Replacements in an antibody Fv against a Dabb family protein

The target is a Dabb family protein from Eubacteriales, possibly one domain of a longer chain.

Target sequence: MIRHIVAWAHQKGFSAEENQHNAQKVKETLEALKGQIEGVVELEVLIDPLDTSDKSVMLISLFASQAALAAYQVHPAHLEAAGFVKSVMEERICLDFDLG

Starting antibody Fv: VH: QVQLQESGPGLVKPSETLSLTCAVSGHSISSDHWSGWIRQPPGRGLEWIGSIYGGGRANTNPSLKSRATISVDTSKNQFSLKLNSVTAADTAVYYCARSGKSILNWAYWGQGTLVTVSS VL: DIQLTQSPSFLSASVGDRVTIICRASQGIREFFAWYQQKPGKAPKLLIYAAILLESGVPSRFSGSGSGTEFTLTISSLQPEDFATYYCQQAYSNVDTFGQGTKVEIK

A model of the two together, with the target as the first chain:
């Protein structure tokens, strides 16, 4: 199984209220992908970071295989979601681990 | 079918503002797609100016040092570029573009309009 | 900013040749990558999106491969109408960038 983790910061220039709204919409948009895309075992988006967090929004997901992750990356629903996330987030980091 | 058409002055004086409008047909400008401006100086490569998602906030090229403003007029189904304080270096063909199936990449392009910056 | 470097900058080939163009990114950009074709006097045309997916209406002789930092555009059998300049583009960051272009000349 493949652990896929992505984290972002909020784009500069949004208010605190806008950041909260944007984060909620990112969560809703990305979590909906589990029901749309085969091979997604788990997908959760966390949006309420502690003060010690360097990033503000995190996707934590689990895929059945490397092939499932690759298909997810180019799936039309994911590409649409990624386009929206890009409109409100920045400083993306991604970690992929094979859990054996 | 999606069509894009640039309009605006072909000649702009140095230090003035370049202003262009892109009319969109076949898509609603308020749909969840990116709209963008790309330019190409004569004989040179493509340079991204900026993009805007739906009617939201724009991302612009930092190399333009905040001279570029992108805006949307949903009532006219148009989006616009203003580039302040132009110099001869801003002479280029200006393209408007919109995303398609991959909303991260430019599927639809206008035919381009040459803007010359000269006194 | 993420820099994209294309190689070669120019190439000359015969009809029927297999042509390969490489684009290298200054950091990992995953599959947030596209190829465009531009003919003289025309706007760019999207060929490949998501690094590997063929845009509708693009001939099957065009293909894309790669992920991360190195991407390849292949034309399996060059045709006379493939004379053009080819550009790569990344959409990973909030600042889109294009490669410098590869001009393909037909012998």
């Amino acid at each position: 199984m493949i652990r896929h983790i992505v984290a972002w910061a909020h784009q500069k220039g949004f208010s605190a209220e806008e950041n909260q709204h944007n984060a909620q919409k990112v969560k809703e948009t990305l979590e909906a992908l589990k029901g749309q895309i085969e091979g997604v075992v788990e997908l959760e988006v966390l949006i309420d970071p502690l003060d010690t967090s360097d990033k503000s929004v995190m996707l934590i997901s689990l895929f059945a295989s490397q092939a499932a992750l690759a298909a997810y990356q180019v799936h039309p629903a994911h590409l649409e979601a990624a386009g929206f996330v890009k409109s409100v987030m920045e400083e993306r980091i991604c970690l992929d681990f094979d859990l054996g | 079918q999606v069509q894009l058409q640039e309009s605006g002055p072909g000649l702009v004086k140095p230090s003035e503002t370049l202003s262009l409008t892109c009319a969109v047909s076949g898509h609603s400008i308020s749909s969840d797609h990116w709209s963008g401006w790309i330019r190409q100086p004569p004989g040179r490569g493509l340079e991204w100016i900026g993009s805007i998602y739906g009617g939201g906030r724009a991302n612009t090229n930092p190399s333009l040092k905040s001279r570029a403003t992108i805006s949307v007029d949903t009532s006219k189904n148009q989006f616009s570029l203003k580039l302040n304080s132009v110099t001869a270096a801003d002479t280029a063909v200006y393209y408007c573009a919109r995303s398609g199936k991959s909303i991260l990449n430019w599927a639809y392009w206008g035919q381009g309009t040459l803007v010359t910056v000269s006194s | 900013d993420i820099q994209l470097t294309q190689s070669p900058s120019f190439l000359s080939a015969s009809v029927g040749d297999r042509v390969t163009i490489i684009c290298r990114a200054s950091q990992g950009i995953r599959e947030f990558f596209a190829w465009y074709q531009q003919k003289p006097g025309k706007a760019p045309k999207l060929l490949i999106y998501a690094a590997i997916l063929l845009e509708s209406g693009v001939p099957s002789r065009f293909s894309g491969s790669g992920s991360g930092t190195e991407f390849t555009l292949t034309i399996s059998s060059l045709q006379p109408e493939d004379f053009a300049t080819y550009y790569c583009q990344q959409a990973y960051s909030n600042v889109d960038t294009f490669g410098q272009g590869t001009k393909v000349e037909i012998k």

The site covers a helical stretch from Gln73 to Ser87, the loop and strand that follow it, and a loop near Lys12. Heavy-chain residues carry H: and light-chain residues L:, while unprefixed residues belong to the target. Numbering is sequential along each chain rather than by an antibody scheme.

All structures and changes in binding here are predicted by computer, with nothing measured at the bench. Each trial alters the working design, the best so far, and is compared with it.

Problem: What does L:p.Asn94Gly, in CDR-L3, do to the starting design?

Solution: It ranks far worse and is dropped. L:Asn94 hydrogen-bonds to the backbone of Met89, whereas with glycine the antibody cannot be placed reliably on the target. The starting design may depend on that bond or on a less flexible loop, but the cause is uncertain.

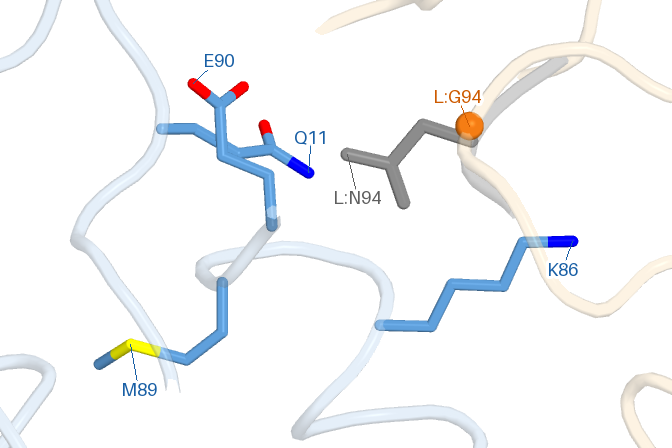
L:p.Asn94Gly is shown with Gln11, Lys86, Met89 and Glu90, with the old side chain gray, the new one orange and target residues blue. Each close-up shows one of several predicted models, with close polar atoms joined by dashes; a bond that most other predictions lack is treated as absent in the text.

Problem: How does L:p.Ile29Val fare in CDR-L1?

Solution: The variant ranks better and becomes the working design. Neither residue touches the target consistently, so contacts do not explain the gain. The smaller valine may change how the loop settles.

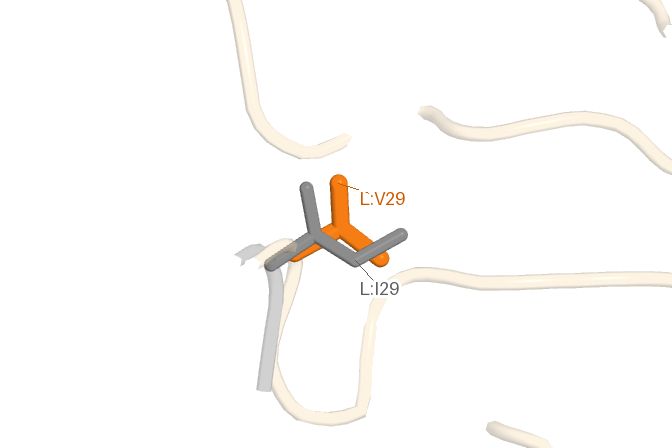
L:p.Ile29Val is shown, with no target residue near enough to draw.

Problem: What follows from L:p.Arg30His, next along that loop?

Solution: This ranks better and is carried forward. L:Arg30 lies against Cys94 and forms a salt bridge with the target's Asp96, but also sits near the positive Arg92. Histidine, shorter and mostly neutral, keeps only the Cys94 contact. Relief from repulsion plausibly outweighs the lost bridge.

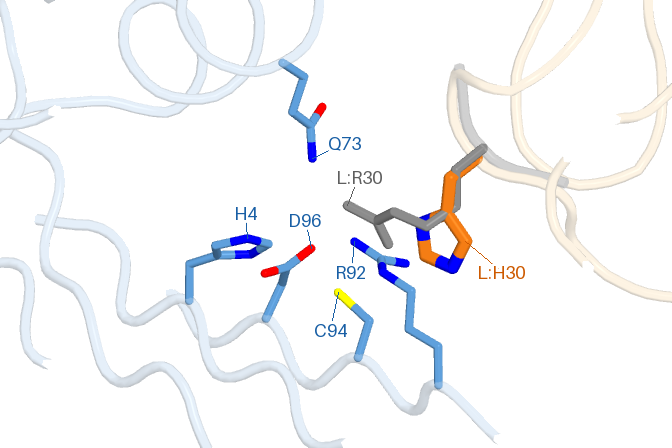
L:p.Arg30His is shown with His4, Gln73, Arg92, Cys94 and Asp96.

Problem: What is the effect of H:p.Gly100Ala, in CDR-H3?

Solution: The design ranks better, so alanine stays. Neither residue makes lasting contact with the target, but the neighbours shift. H:Lys101 now rests against Glu80 and forms a salt bridge with it, and H:Ser102 hydrogen-bonds to its backbone. Meanwhile H:Ile103 leaves Gly83 and H:Leu104 leaves Ala82. Alanine restricts the backbone more than glycine, which may favor a loop shape that engages Glu80.

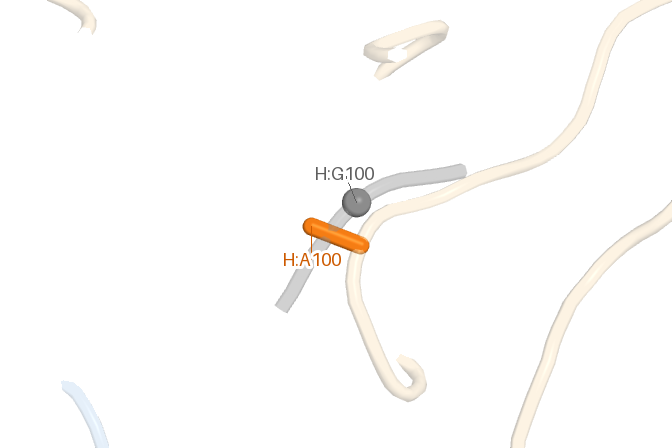
H:p.Gly100Ala is shown, with no target residue within drawing range.

Problem: Does L:p.Leu53Ile, in CDR-L2, change the ranking?

Solution: It ranks about the same, and leucine remains. Both isomers lie against Val74, a hydrophobic contact that seems indifferent to where the side chain branches.

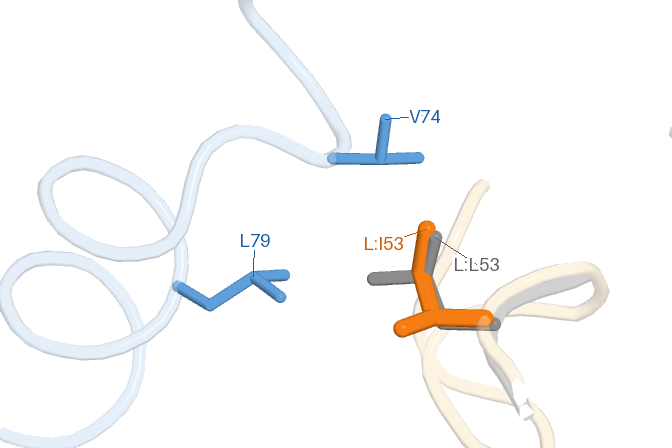
L:p.Leu53Ile is shown with Val74 and Leu79.

Problem: How does L:p.Ser93Asp, in CDR-L3, compare?

Solution: The ranking is essentially unchanged, and serine stays. Either residue hydrogen-bonds to Lys86 through its own backbone, and the added negative charge finds no partner.

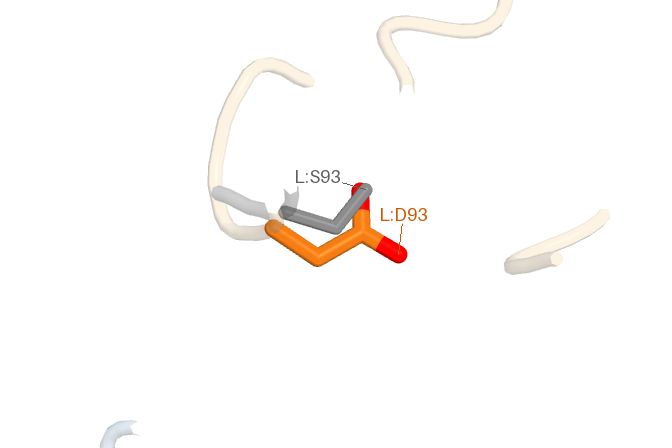
L:p.Ser93Asp is shown, with no target residue close enough to include.

Problem: What happens with L:p.Asn94Asp?

Solution: It ranks level with the working design and is not kept. By now L:Asn94 only grazes Gln11, Lys86, Met89 and Glu90, without its earlier hydrogen bond. Aspartate brings a negative charge near Glu90, apparently at little cost.

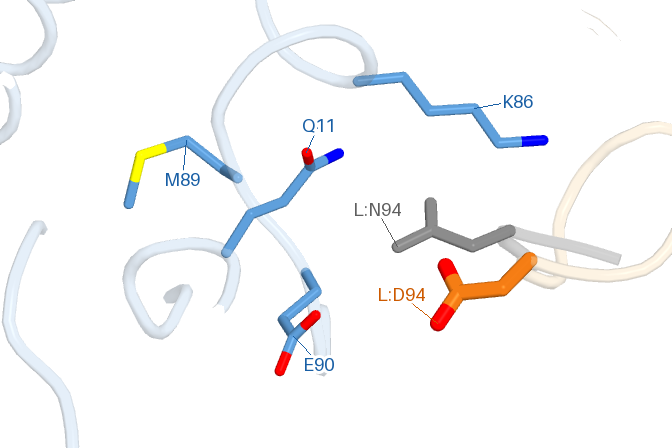
L:p.Asn94Asp is shown with Gln11, Lys86, Met89 and Glu90.

Problem: What comes of removing a side chain with L:p.Ser93Gly?

Solution: The rank holds steady, and serine is retained. Glycine makes the same backbone hydrogen bond to Lys86, which suggests that the main chain does the work here.

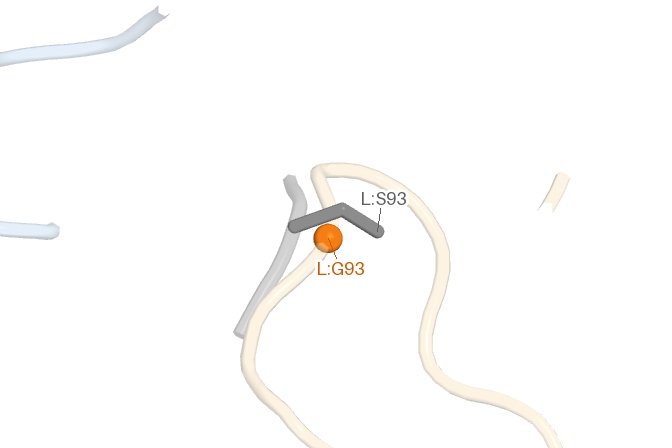
L:p.Ser93Gly is shown, with no target residue near enough to appear.

Problem: How does H:p.Leu104Ser fare in CDR-H3?

Solution: The two rank alike, so leucine stays. H:Leu104 rests against Gly83 and Lys86, while the small, polar serine hydrogen-bonds to Lys86 instead. L:Asn94 also regains its bond to the Met89 backbone. The new polar contacts may offset the lost packing.

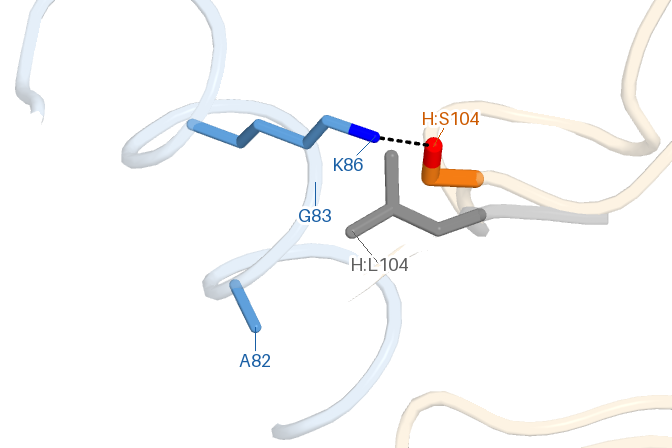
H:p.Leu104Ser is shown with Ala82, Gly83 and Lys86.

Problem: What does an aromatic ring do in L:p.Asn94Tyr?

Solution: The variant ranks much as before and is set aside. Where asparagine only brushes the target, tyrosine leans on Gln11. There seems to be room for a ring but little reward.

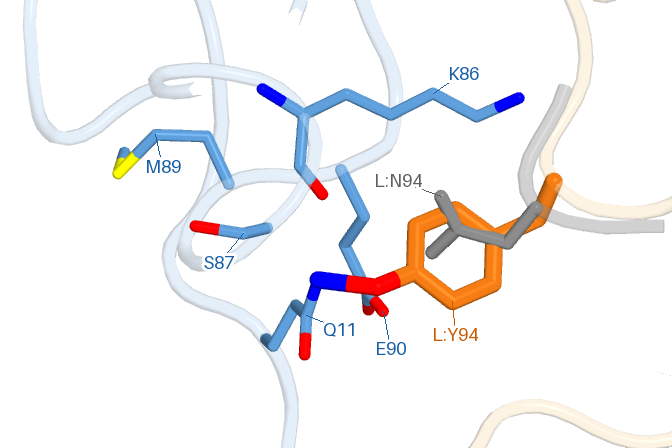
L:p.Asn94Tyr is shown with Gln11, Lys86, Ser87, Met89 and Glu90.

Problem: How does L:p.Asn94Gly fare when made in the current working design?

Solution: This time it ranks about the same, and it is not adopted. Asparagine's faint contacts give way to a light touch on Lys86. The replacements accepted since the start may have made the pose less dependent on this residue, so a result in one background need not hold in another.

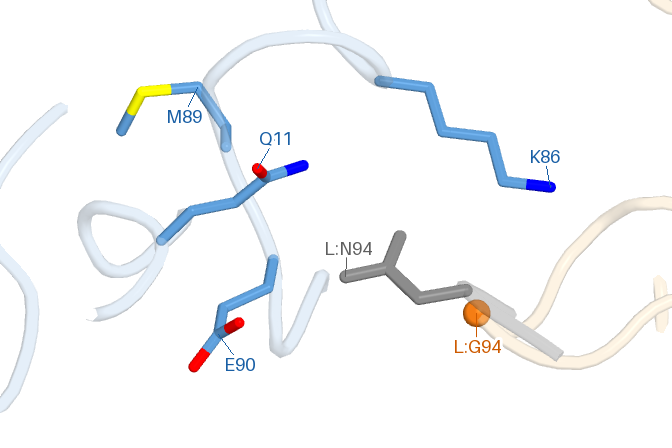
L:p.Asn94Gly is shown with Gln11, Lys86, Met89 and Glu90.

Problem: What is the result of L:p.Tyr92Glu, in CDR-L3?

Solution: It ranks far worse and is discarded. L:Tyr92 lies against the target's Arg92 and hydrogen-bonds to its backbone. Glutamate trades these contacts for a salt bridge to Arg92 and a backbone hydrogen bond to Lys86.

The surroundings shift too. L:His30 leaves Cys94 to hydrogen-bond with Arg92, L:Glu31 moves from Gln73 to Leu79, and L:Phe32 gains contact with Gly83 as H:Leu104 loses it. Tyrosine's broad ring and reach probably set the pose in a way that charge pairing cannot.

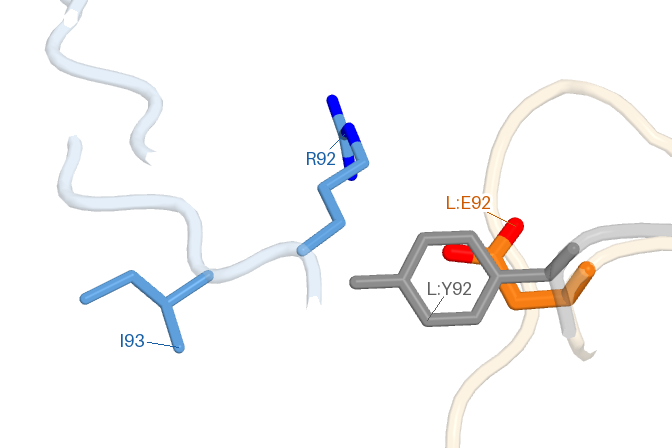
L:p.Tyr92Glu is shown with Arg92 and Ile93.

Problem: Where does L:p.Asn94His rank?

Solution: It ranks on a par with the working design, which is retained. Unlike the loosely engaged asparagine, histidine hydrogen-bonds to Gln11 and the backbones of Lys86 and Met89, and presses against Lys86 and Glu90. The contacts do not explain why this brings no gain.

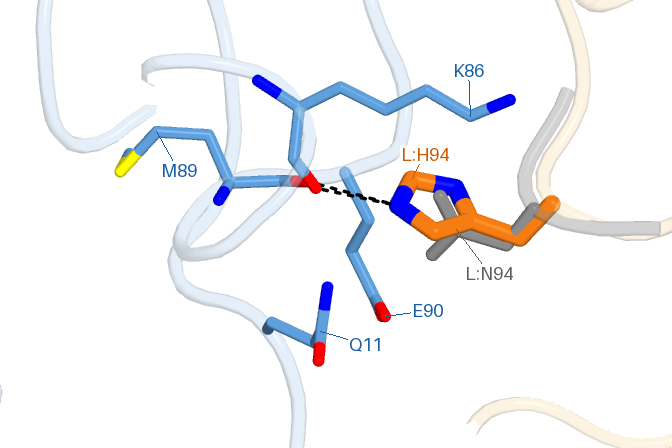
L:p.Asn94His is shown with Gln11, Lys86, Met89 and Glu90.

Problem: What does lengthening an acid with L:p.Asp96Glu do in CDR-L3?

Solution: The ranking hardly moves, and aspartate stays. Both acids form a salt bridge with Lys86, whose flexible side chain can presumably accommodate either length.

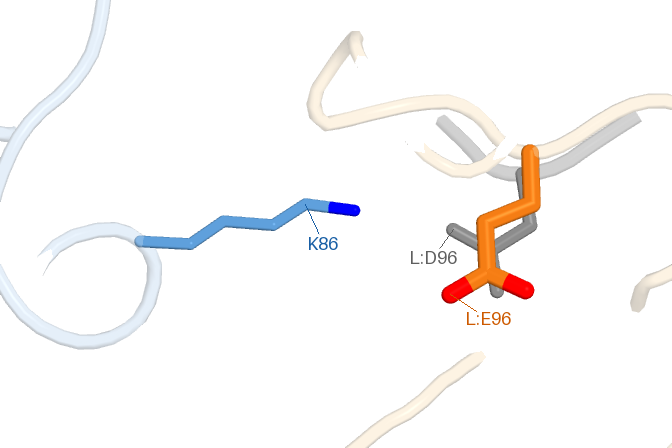
L:p.Asp96Glu is shown with Lys86.

Problem: How does a positive charge fare in L:p.Asn94Lys?

Solution: It ranks about equally and is not kept. Lysine replaces asparagine's glancing contacts with a salt bridge to Glu90, while H:Ser102 loses its packing against Glu80. Since aspartate also ranks level, charge seems to matter little here.

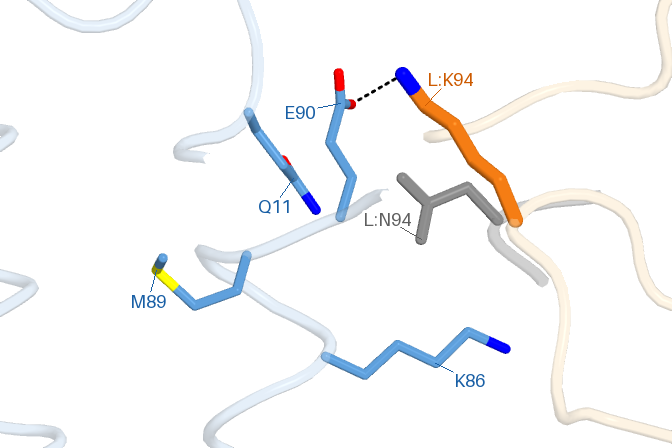
L:p.Asn94Lys is shown with Gln11, Lys86, Met89 and Glu90.

Problem: What follows from L:p.Glu31Tyr, in CDR-L1?

Solution: There is no real change in rank, so glutamate remains. L:Glu31 lies against Gln73, and the bulkier tyrosine keeps that contact while also reaching Val74. The extra surface is tolerated without a predicted benefit.

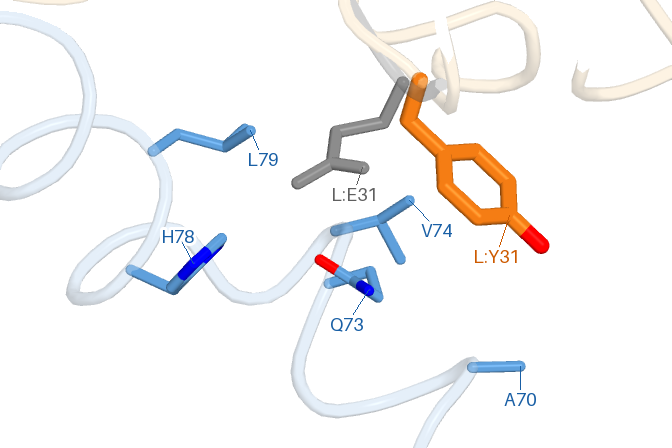
L:p.Glu31Tyr is shown with Ala70, Gln73, Val74, His78 and Leu79.

The best design overall carries L:p.Ile29Val, L:p.Arg30His and H:p.Gly100Ala. It ranks far better than the start, and its interface is predicted with confidence.

Final antibody Fv: VH: QVQLQESGPGLVKPSETLSLTCAVSGHSISSDHWSGWIRQPPGRGLEWIGSIYGGGRANTNPSLKSRATISVDTSKNQFSLKLNSVTAADTAVYYCARSAKSILNWAYWGQGTLVTVSS VL: DIQLTQSPSFLSASVGDRVTIICRASQGVHEFFAWYQQKPGKAPKLLIYAAILLESGVPSRFSGSGSGTEFTLTISSLQPEDFATYYCQQAYSNVDTFGQGTKVEIK

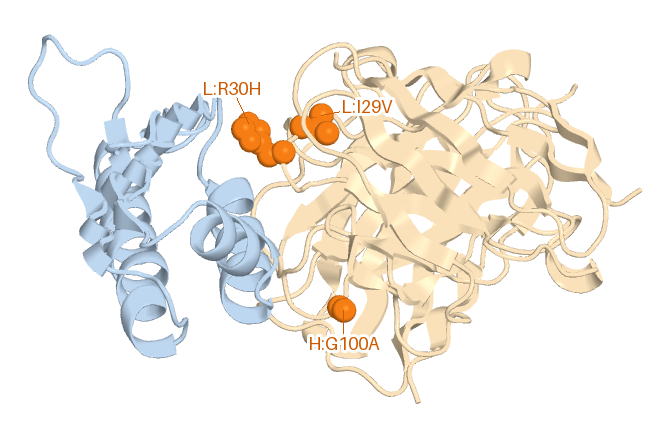
The whole final complex is shown with the target pale blue, the binder pale orange and side chains that differ from the start as orange spheres.

The predictions favor a binder that covers the helical stretch with aromatic and hydrophobic side chains. H:Trp34 and H:Tyr53 cover Gly83 to Ser87, L:Phe32 meets Ala82, and H:Ile103, L:Tyr49, L:Ala50, L:Ile52 and L:Leu53 share the Val74 and Leu79 patch. H:Arg57 reaches the Lys12 backbone and Phe14. Of these binder positions, only L:Leu53 is varied in the trials.

Lys86 is met by an acid at L:96 and by the backbones of L:Ala91 and L:Ser93. Glu80 is met by H:Lys101 and H:Ser102, apparently helped by alanine at H:100. Near Arg92, the predictions favor tyrosine at L:92 and histidine at L:30, with valine beside it at L:29.

They argue against glutamate at L:92 and arginine at L:30, even though each makes a salt bridge. Position L:94 accepts varied side chains in the improved design, but glycine there is best avoided in the starting background.